The target is a DnaB-like helicase N-terminal domain-containing protein from the Terrabacteria group.

Target sequence: LRTQPQDIQAEQSVLGAIFIDERKLVFVREFIEPADFFKYAHRLIFKAMIDLADRGDAIDATTVRNILDSQGDLQNIGGLSYLAEVINSVPTSANAEYYAKIVSEKAVLRRLIAV

Starting binder sequence: QLEKITDKLLKLIKKAPNGEMTTKEFREIYKEYEKEIKKEEKNKGGGEDDEDDPEYEALKKKFYQIMSLLEFVTEEQKNKRRRRRRRRRRRRRR

Folding the sequences together gives this model.
Amino acid sequence: LRTQPQDIQAEQSVLGAIFIDERKLVFVREFIEPADFFKYAHRLIFKAMIDLADRGDAIDATTVRNILDSQGDLQNIGGLSYLAEVINSVPTSANAEYYAKIVSEKAVLRRLIAV
Amino acid sequence: QLEKITDKLLKLIKKAPNGEMTTKEFREIYKEYEKEIKKEEKNKGGGEDDEDDPEYEALKKKFYQIMSLLEFVTEEQKNKRRRRRRRRRRRRRR
Repeated sequence: LRTQPQDIQAEQSVLGAIFIDERKLVFVREFIEPADFFKYAHRLIFKAMIDLADRGDAIDATTVRNILDSQGDLQNIGGLSYLAEVINSVPTSANAEYYAKIVSEKAVLRRLIAV
Repeated sequence: QLEKITDKLLKLIKKAPNGEMTTKEFREIYKEYEKEIKKEEKNKGGGEDDEDDPEYEALKKKFYQIMSLLEFVTEEQKNKRRRRRRRRRRRRRR
């Protein structure tokens, strides 16, 4: 019944901020990596964003969808409706770093408990 | 206002979990979006400088991103998909 430290809304907000302004990925990566997300769907989405950036490709809904679909992961994350929910989760990209710090803090707490 | 149009698009995606919708459904939402954008441009008197509301610009980007997830099908494209599925079924796979 007891859940691990997590903030799913902060995780969504980080990803949504990157969809709004892909340049936020550079700053977010200073604080978190895919394993820091609690929700597995969010790990897959963030990893897709990193893969796109490493290729020099644009990060947007279409490119992320294409990677997830090609990996057979699109339904595993909850399909297109979940991607739309993530994109719509935050009003602007302005607070991306704030939410990334929250995600990082929860991940640190989870690692301390796991010992 | 634009927020309400985006909410309509989200509801449509939930109705069609694979993201497929008819051209009519898309056109109705897209027309509503275009009307709202034209209305907003008239209210600003054509001023398109850095005074634009960041939240409004983010809403526009979110709408286009969500819209880009959808596949729109015409009757012609439905017929092409039916032809492709019938050819795959006839060619039997091991």

All structures and binding effects here are computed predictions, not experimental measurements.

## Candidate 1

Problem: Binder Asp7 grazes target Asn88, binder Ser68 hydrogen-bonds to target Thr62, and binder Glu71 has no stable contact. Binder Leu69 nestles among target Ala61, Arg65, Leu80, Leu83 and Ala84. What does Asp7Lys/Ser68Tyr/Leu69Arg/Glu71Tyr do?

Solution: It is predicted to be very harmful, and the starting design stays. No reliable bound arrangement emerges. Pushing arginine into a largely nonpolar patch may contribute, but no substitution is isolated.

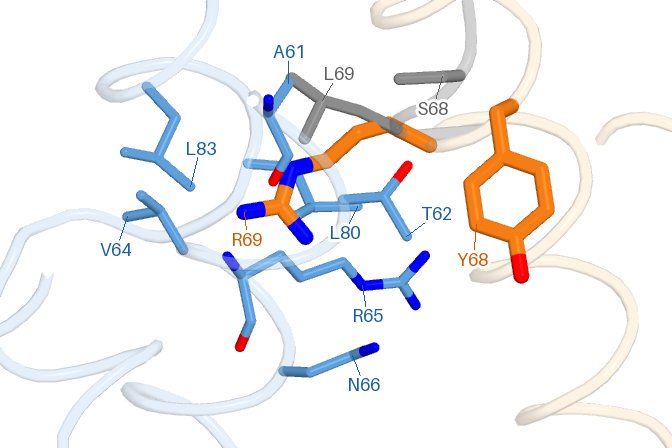
Binder Leu69Arg/Ser68Tyr overlaid on the earlier pose, with old side chains gray, new ones orange, and target residues including Thr62, Arg65 and Leu83 blue. Each close-up shows one of several predicted models, with close polar atoms joined by dashes; the text counts only contacts that most of the models share.

## Candidate 2

Problem: Thr6, in the binder's first helix, only brushes target Asn88. How does Thr6Ser fare?

Solution: It is expected to hurt and is dropped. Serine keeps that faint contact, but binder Lys62 loses its hydrogen bond to target Asn88, and binder Leu69 loses its bond to target Arg65 and packing against Leu80. The local contacts do not explain these distant losses.

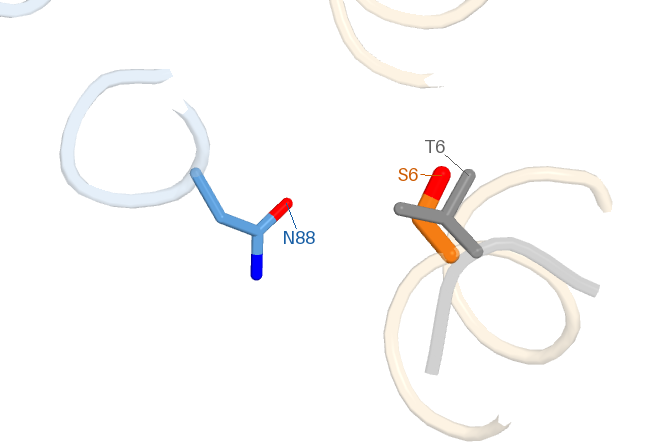
Binder Thr6Ser beside target Asn88.

## Candidate 3

Problem: In the binder's third helix, Lys62 lies against target Ile20, Ile87 and Asn88, hydrogen-bonding to Asn88 and the Val90 backbone. Binder Leu69 occupies the patch around target Leu83. What follows from Lys62Met/Leu69Trp?

Solution: The pair is predicted to diminish binding sharply and is rejected. The complex cannot be modelled with confidence. Tryptophan may be too bulky for the patch, though this candidate cannot separate the two changes.

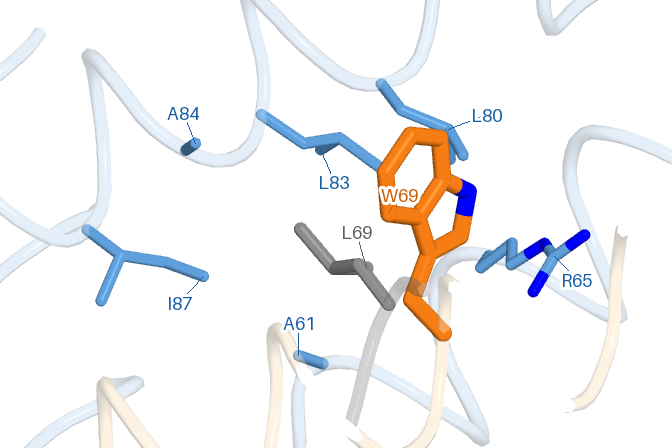
Binder Leu69Trp overlaid on the earlier pose, near target Ala61, Leu80, Leu83 and Ala84.

## Candidate 4

Problem: Leu10, in the binder's first helix, rests against target Ala84 and Asn88. What is the effect of Leu10Val?

Solution: The modelled interface improves, making this the best design so far. Valine keeps only the Asn88 contact. Binder Asp7 now hydrogen-bonds to target Asn88, binder Ile66 also reaches it, and binder Lys14 forms a salt bridge with target Glu85, although binder Leu69 loses some contacts. A shorter side chain may let the helix settle more favorably.

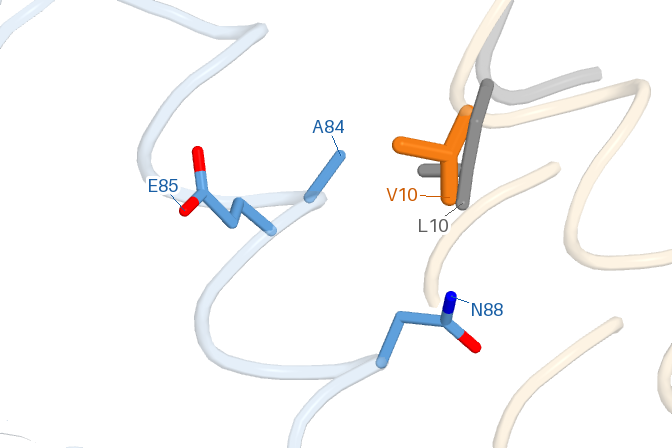
Binder Leu10Val with target Ala84, Glu85 and Asn88.

## Candidate 5

Problem: Binder Asp7 hydrogen-bonds to target Asn88 from the first helix. What happens with Asp7Pro?

Solution: It is expected to hurt badly and is discarded. Proline merely grazes Asn88, binder Val10 loses its packing there, and the salt bridge to target Glu85 disappears. Proline cannot replace aspartate's hydrogen bond and probably distorts the helix too.

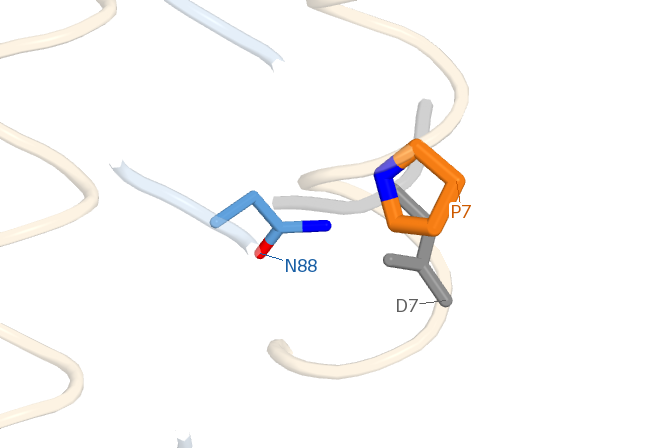
Binder Asp7Pro beside target Asn88.

## Candidate 6

Problem: Binder Glu3 has no lasting contact, while binder Glu55 touches target Thr92. Binder Lys62 meets target Ile87, Asn88 and Val90, and binder Leu69 meets target Ala61, Arg65, Leu83 and Ala84. How does Glu3Arg/Glu55Ala/Lys62Asn/Leu69Ile compare?

Solution: The set is predicted to be harmful and is not kept. Binder Arg3 and Asn62 hydrogen-bond to the target backbone, the former at Asn88 and the latter at Ile87 and Val90. Binder Ala55 only skims target Pro91, and binder Ile69 trades target Ala84 for Leu80. Lost packing may outweigh the new bonds, but no single substitution can be blamed.

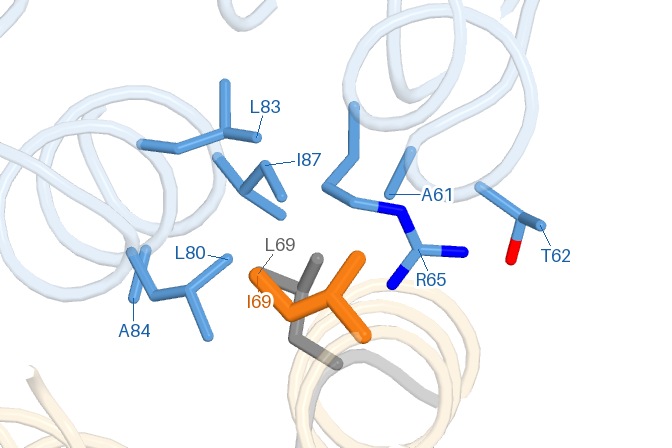
Binder Leu69Ile among target Ala61, Arg65, Leu80, Leu83 and Ala84.

## Candidate 7

Problem: Binder Leu69 sits against target Leu83 and its neighbors, and binder Val73, a turn along, touches target Leu80. What does Leu69Met/Val73Thr do?

Solution: It is predicted to be harmless but no better, so it is not adopted. Methionine spreads across target Ala61, Leu80, Leu83, Ala84 and Ile87, while threonine makes no stable contact. A gain at one position may offset a loss at the other.

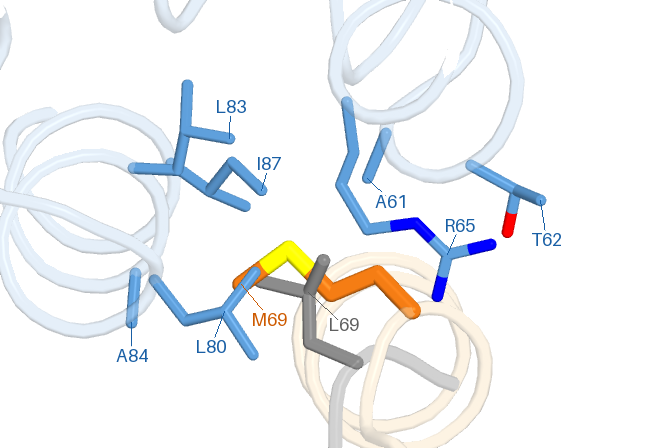
Binder Leu69Met among target Ala61, Leu80, Leu83, Ala84 and Ile87.

## Candidate 8

Problem: Binder Lys62 runs along target Ile87 and Asn88 and hydrogen-bonds to the Val90 backbone. What comes of Lys62Leu?

Solution: The modelled interface deteriorates greatly, and lysine stays. Leucine contacts target Ile20 and Ile87 but neither Asn88 nor Val90, and binder Ile66 loses target Ala84. A shorter, branched side chain may lack the reach this site needs.

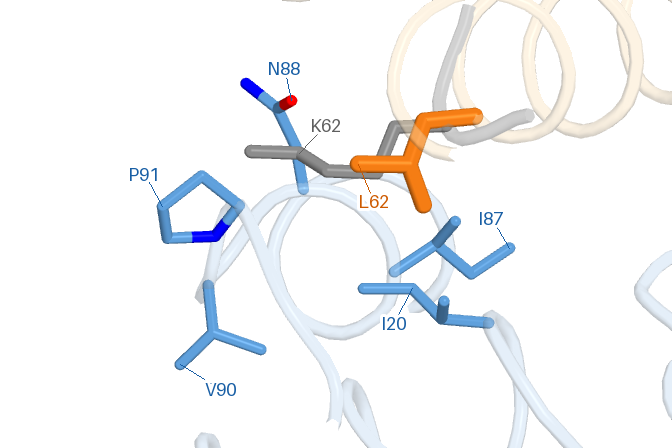
Binder Lys62Leu with target Ile20, Ile87, Asn88 and Val90.

## Candidate 9

Problem: Gln65, in the binder's third helix, hydrogen-bonds to the backbone of target Phe19 and Ala61 and lies against Asp60, Ala61 and Ile87. How does Gln65His fare?

Solution: It is predicted to diminish binding and is dropped. Histidine keeps all these interactions and adds packing against target Phe19, so the contacts do not explain the result.

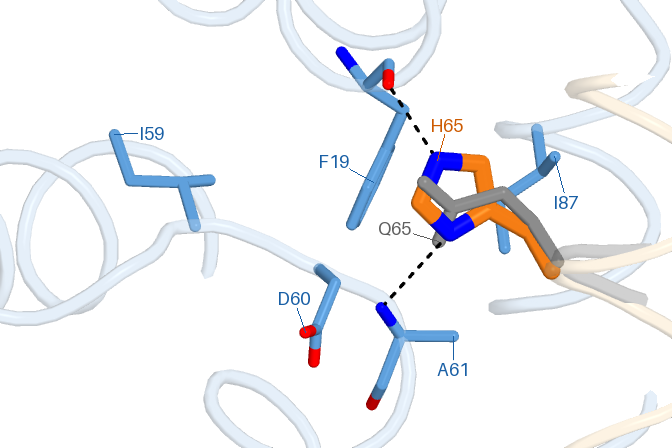
Binder Gln65His with target Phe19, Asp60, Ala61 and Ile87.

## Candidate 10

Problem: Neither Pro17 in the binder's first helix nor Glu76 in its third touches the target consistently. What is the effect of Pro17Gln/Glu76Asp?

Solution: The pair is expected to help, and both are carried forward. Glutamine hydrogen-bonds to the backbone of target Leu80 and Ser81 and to the Ser81 side chain, while aspartate makes no stable contact. The new polar contacts are the likeliest reason, though neither substitution is tested alone.

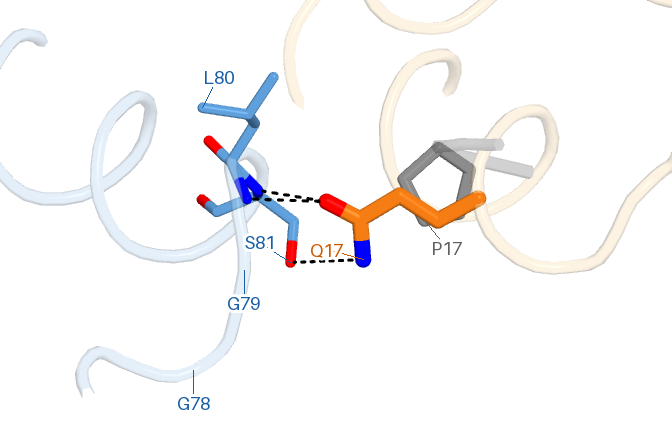
Binder Pro17Gln beside target Gly78, Gly79, Leu80 and Ser81.

## Candidate 11

Problem: Binder Glu57 has no regular target partner, and binder Gln65 bonds to target Phe19 and Ala61. Binder Ile66 touches target Ala84, Ile87 and Asn88, and binder Phe72 touches target Arg65 and Leu80. What follows from Glu57Ala/Gln65Leu/Ile66Ala/Phe72Asp?

Solution: The combination is predicted to be very harmful and is rejected. Leucine meets target Phe19 and Ile87 without the backbone bonds, neither alanine holds a contact, and aspartate forms a salt bridge with target Arg65. That charge pair probably cannot repay the lost packing and hydrogen bonds.

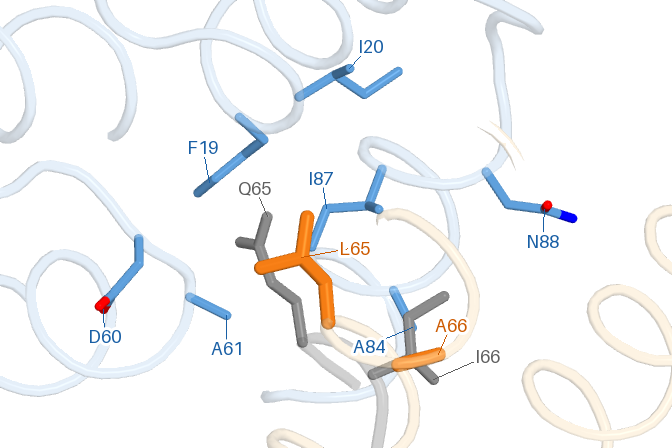
Binder Gln65Leu/Ile66Ala with target Phe19, Ala61, Ala84 and Ile87.

## Candidate 12

Problem: In the best design so far, binder Lys62 touches target Ile20, Ile87 and Asn88 and hydrogen-bonds to Asn88 and Val90. What does Lys62Met do alone?

Solution: Predicted binding is about unchanged, and lysine is retained. Methionine packs against all of those residues without hydrogen bonds. Given leucine's result, a long, unbranched shape seems to matter more than charge. This also points to Leu69Trp as the likelier problem in Candidate 3.

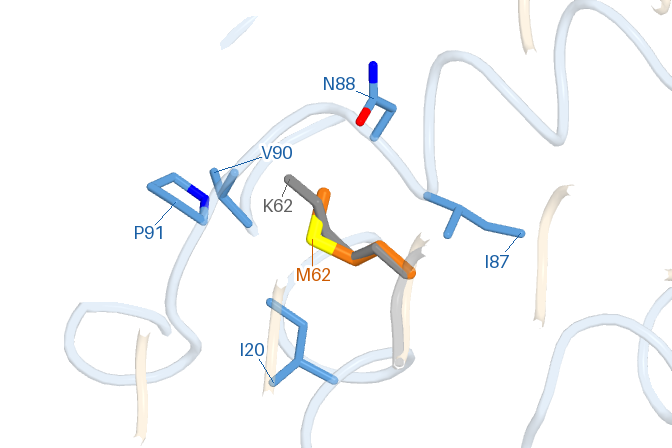
Binder Lys62Met with target Ile20, Ile87, Asn88 and Val90.

## Candidate 13

Problem: Binder Gln65 bonds to the backbone of target Phe19 and Ala61 and rests against Asp60 and Ala61. What happens with Gln65Trp?

Solution: It is expected to hurt severely and is discarded. Tryptophan touches target Asp60, Ala61 and Ile87 but loses the backbone bonds, and binder Gln17 loses its bond to target Leu80. The double ring may be too large to sit well here.

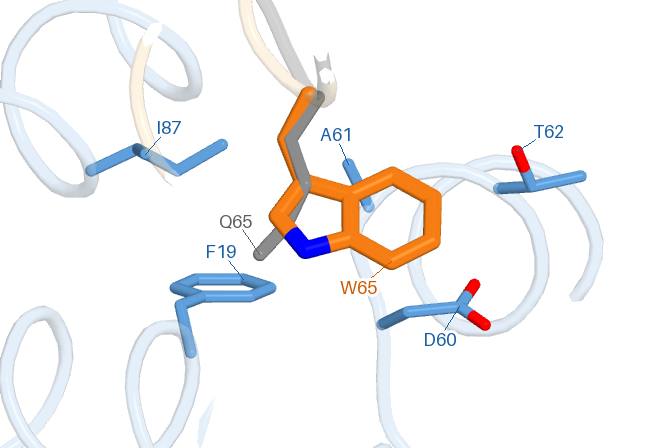
Binder Gln65Trp with target Phe19, Asp60, Ala61 and Ile87.

## Candidate 14

Problem: Binder Gln65 still engages target Phe19, Asp60 and Ala61. How does Gln65Phe compare?

Solution: It is predicted to boost binding and becomes the best design so far. Phenylalanine gives up the backbone bonds but packs against target Phe19, Asp60, Ala61 and Ile87. Its ring, less polar than histidine's and smaller than tryptophan's, plausibly fits well enough to make those bonds dispensable.

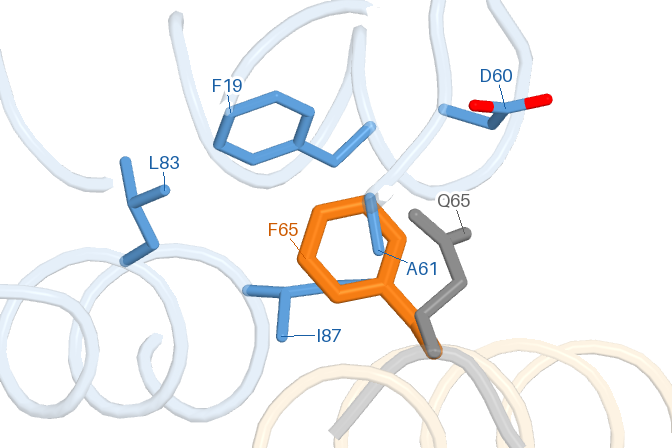
Binder Gln65Phe with target Phe19, Asp60, Ala61 and Ile87.

## Candidate 15

Problem: In the binder's first helix, Thr6 hydrogen-bonds to target Asn88, and binder Ile13 touches target Ser81. Binder loop residues Met21 and Asp50 have no stable target contacts. What does Thr6Val/Ile13Val/Met21Ile/Asp50Pro do?

Solution: The set is predicted to be helpful, and all four are kept. Binder Val6 only brushes target Asn88, binder Val13 still meets target Ser81, and the loop residues remain unengaged. Binder Gln17 gains target Gly78 and Gly79 but loses its bond to the Ser81 side chain. At target Glu85, packing by binder Val10 replaces the salt bridge. The helix may sit better, but the credit cannot be assigned.

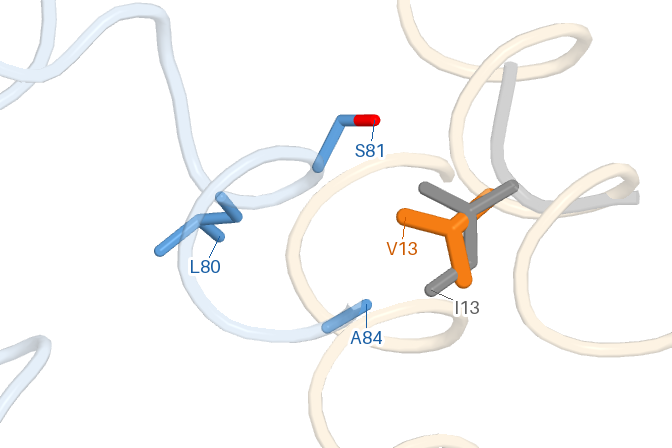
Binder Ile13Val with target Leu80, Ser81 and Ala84.

## Candidate 16

Problem: Tyr30, in the binder's second helix, has no lasting target contact, while binder Ile66 lies against target Ala84 and Ile87. What comes of Tyr30Asp/Ile66Leu?

Solution: The modelled interface deteriorates, and neither substitution is kept. Leucine retains the same partners and aspartate gains none, so these contacts explain little. Leucine may fit less snugly, or aspartate may destabilize the binder's fold.

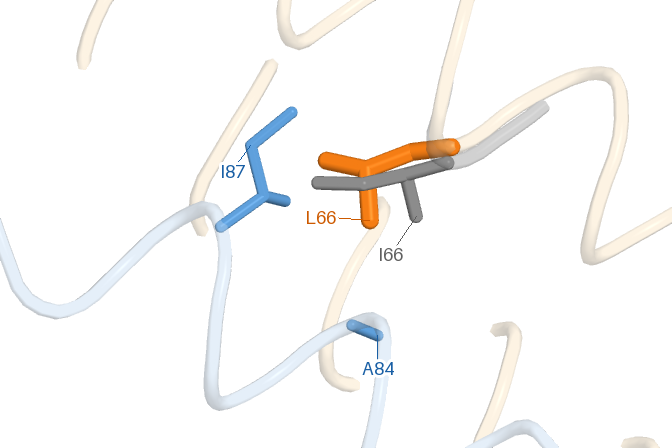
Binder Ile66Leu against target Ala84 and Ile87.

## What the predictions favor

The best design overall is Candidate 15, which carries Thr6Val/Leu10Val/Ile13Val/Pro17Gln/Met21Ile/Asp50Pro/Gln65Phe/Glu76Asp. Its interface is modelled with confidence and is predicted to be far better than the starting one.

Final binder sequence: QLEKIVDKLVKLVKKAQNGEITTKEFREIYKEYEKEIKKEEKNKGGGEDPEDDPEYEALKKKFYFIMSLLEFVTEDQKNKRRRRRRRRRRRRRR

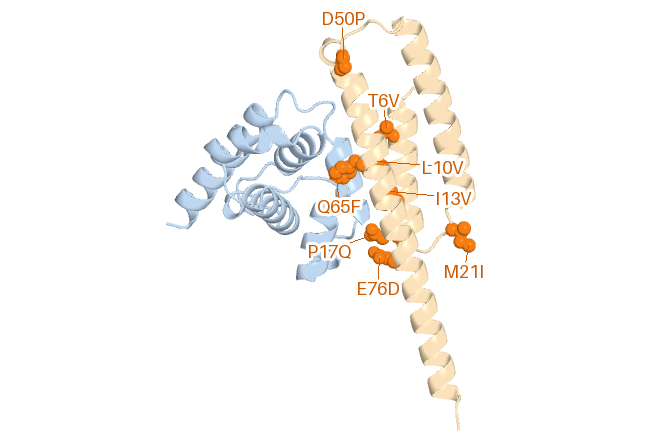
The whole final complex, with the target pale blue, the binder pale orange, and side chains that differ from the start as orange spheres.

The predictions favor a nonpolar face on the binder's third helix, with Phe65, Ile66, Leu69, Phe72 and Val73 covering target Phe19, Ala61, Leu80, Leu83, Ala84 and Ile87. Binder position 65 does best with a single nonpolar ring, 69 with leucine or possibly methionine, and 62 with a long, unbranched chain such as lysine or methionine.

Around this core, they favor compact valine at binder position 10 and polar partners at the edges: binder Asp7 for target Asn88, and binder Gln17 for the target backbone at Gly78, Leu80 and Ser81. Binder Asp76 also pairs with target Arg65 in the final model.

In the binder, they disfavor serine at 6, proline at 7, leucine at 62, and histidine or tryptophan at 65. Less certainly, since these came in combinations, they argue against arginine or tryptophan at 69 and against stripping nonpolar bulk from 66 and 72.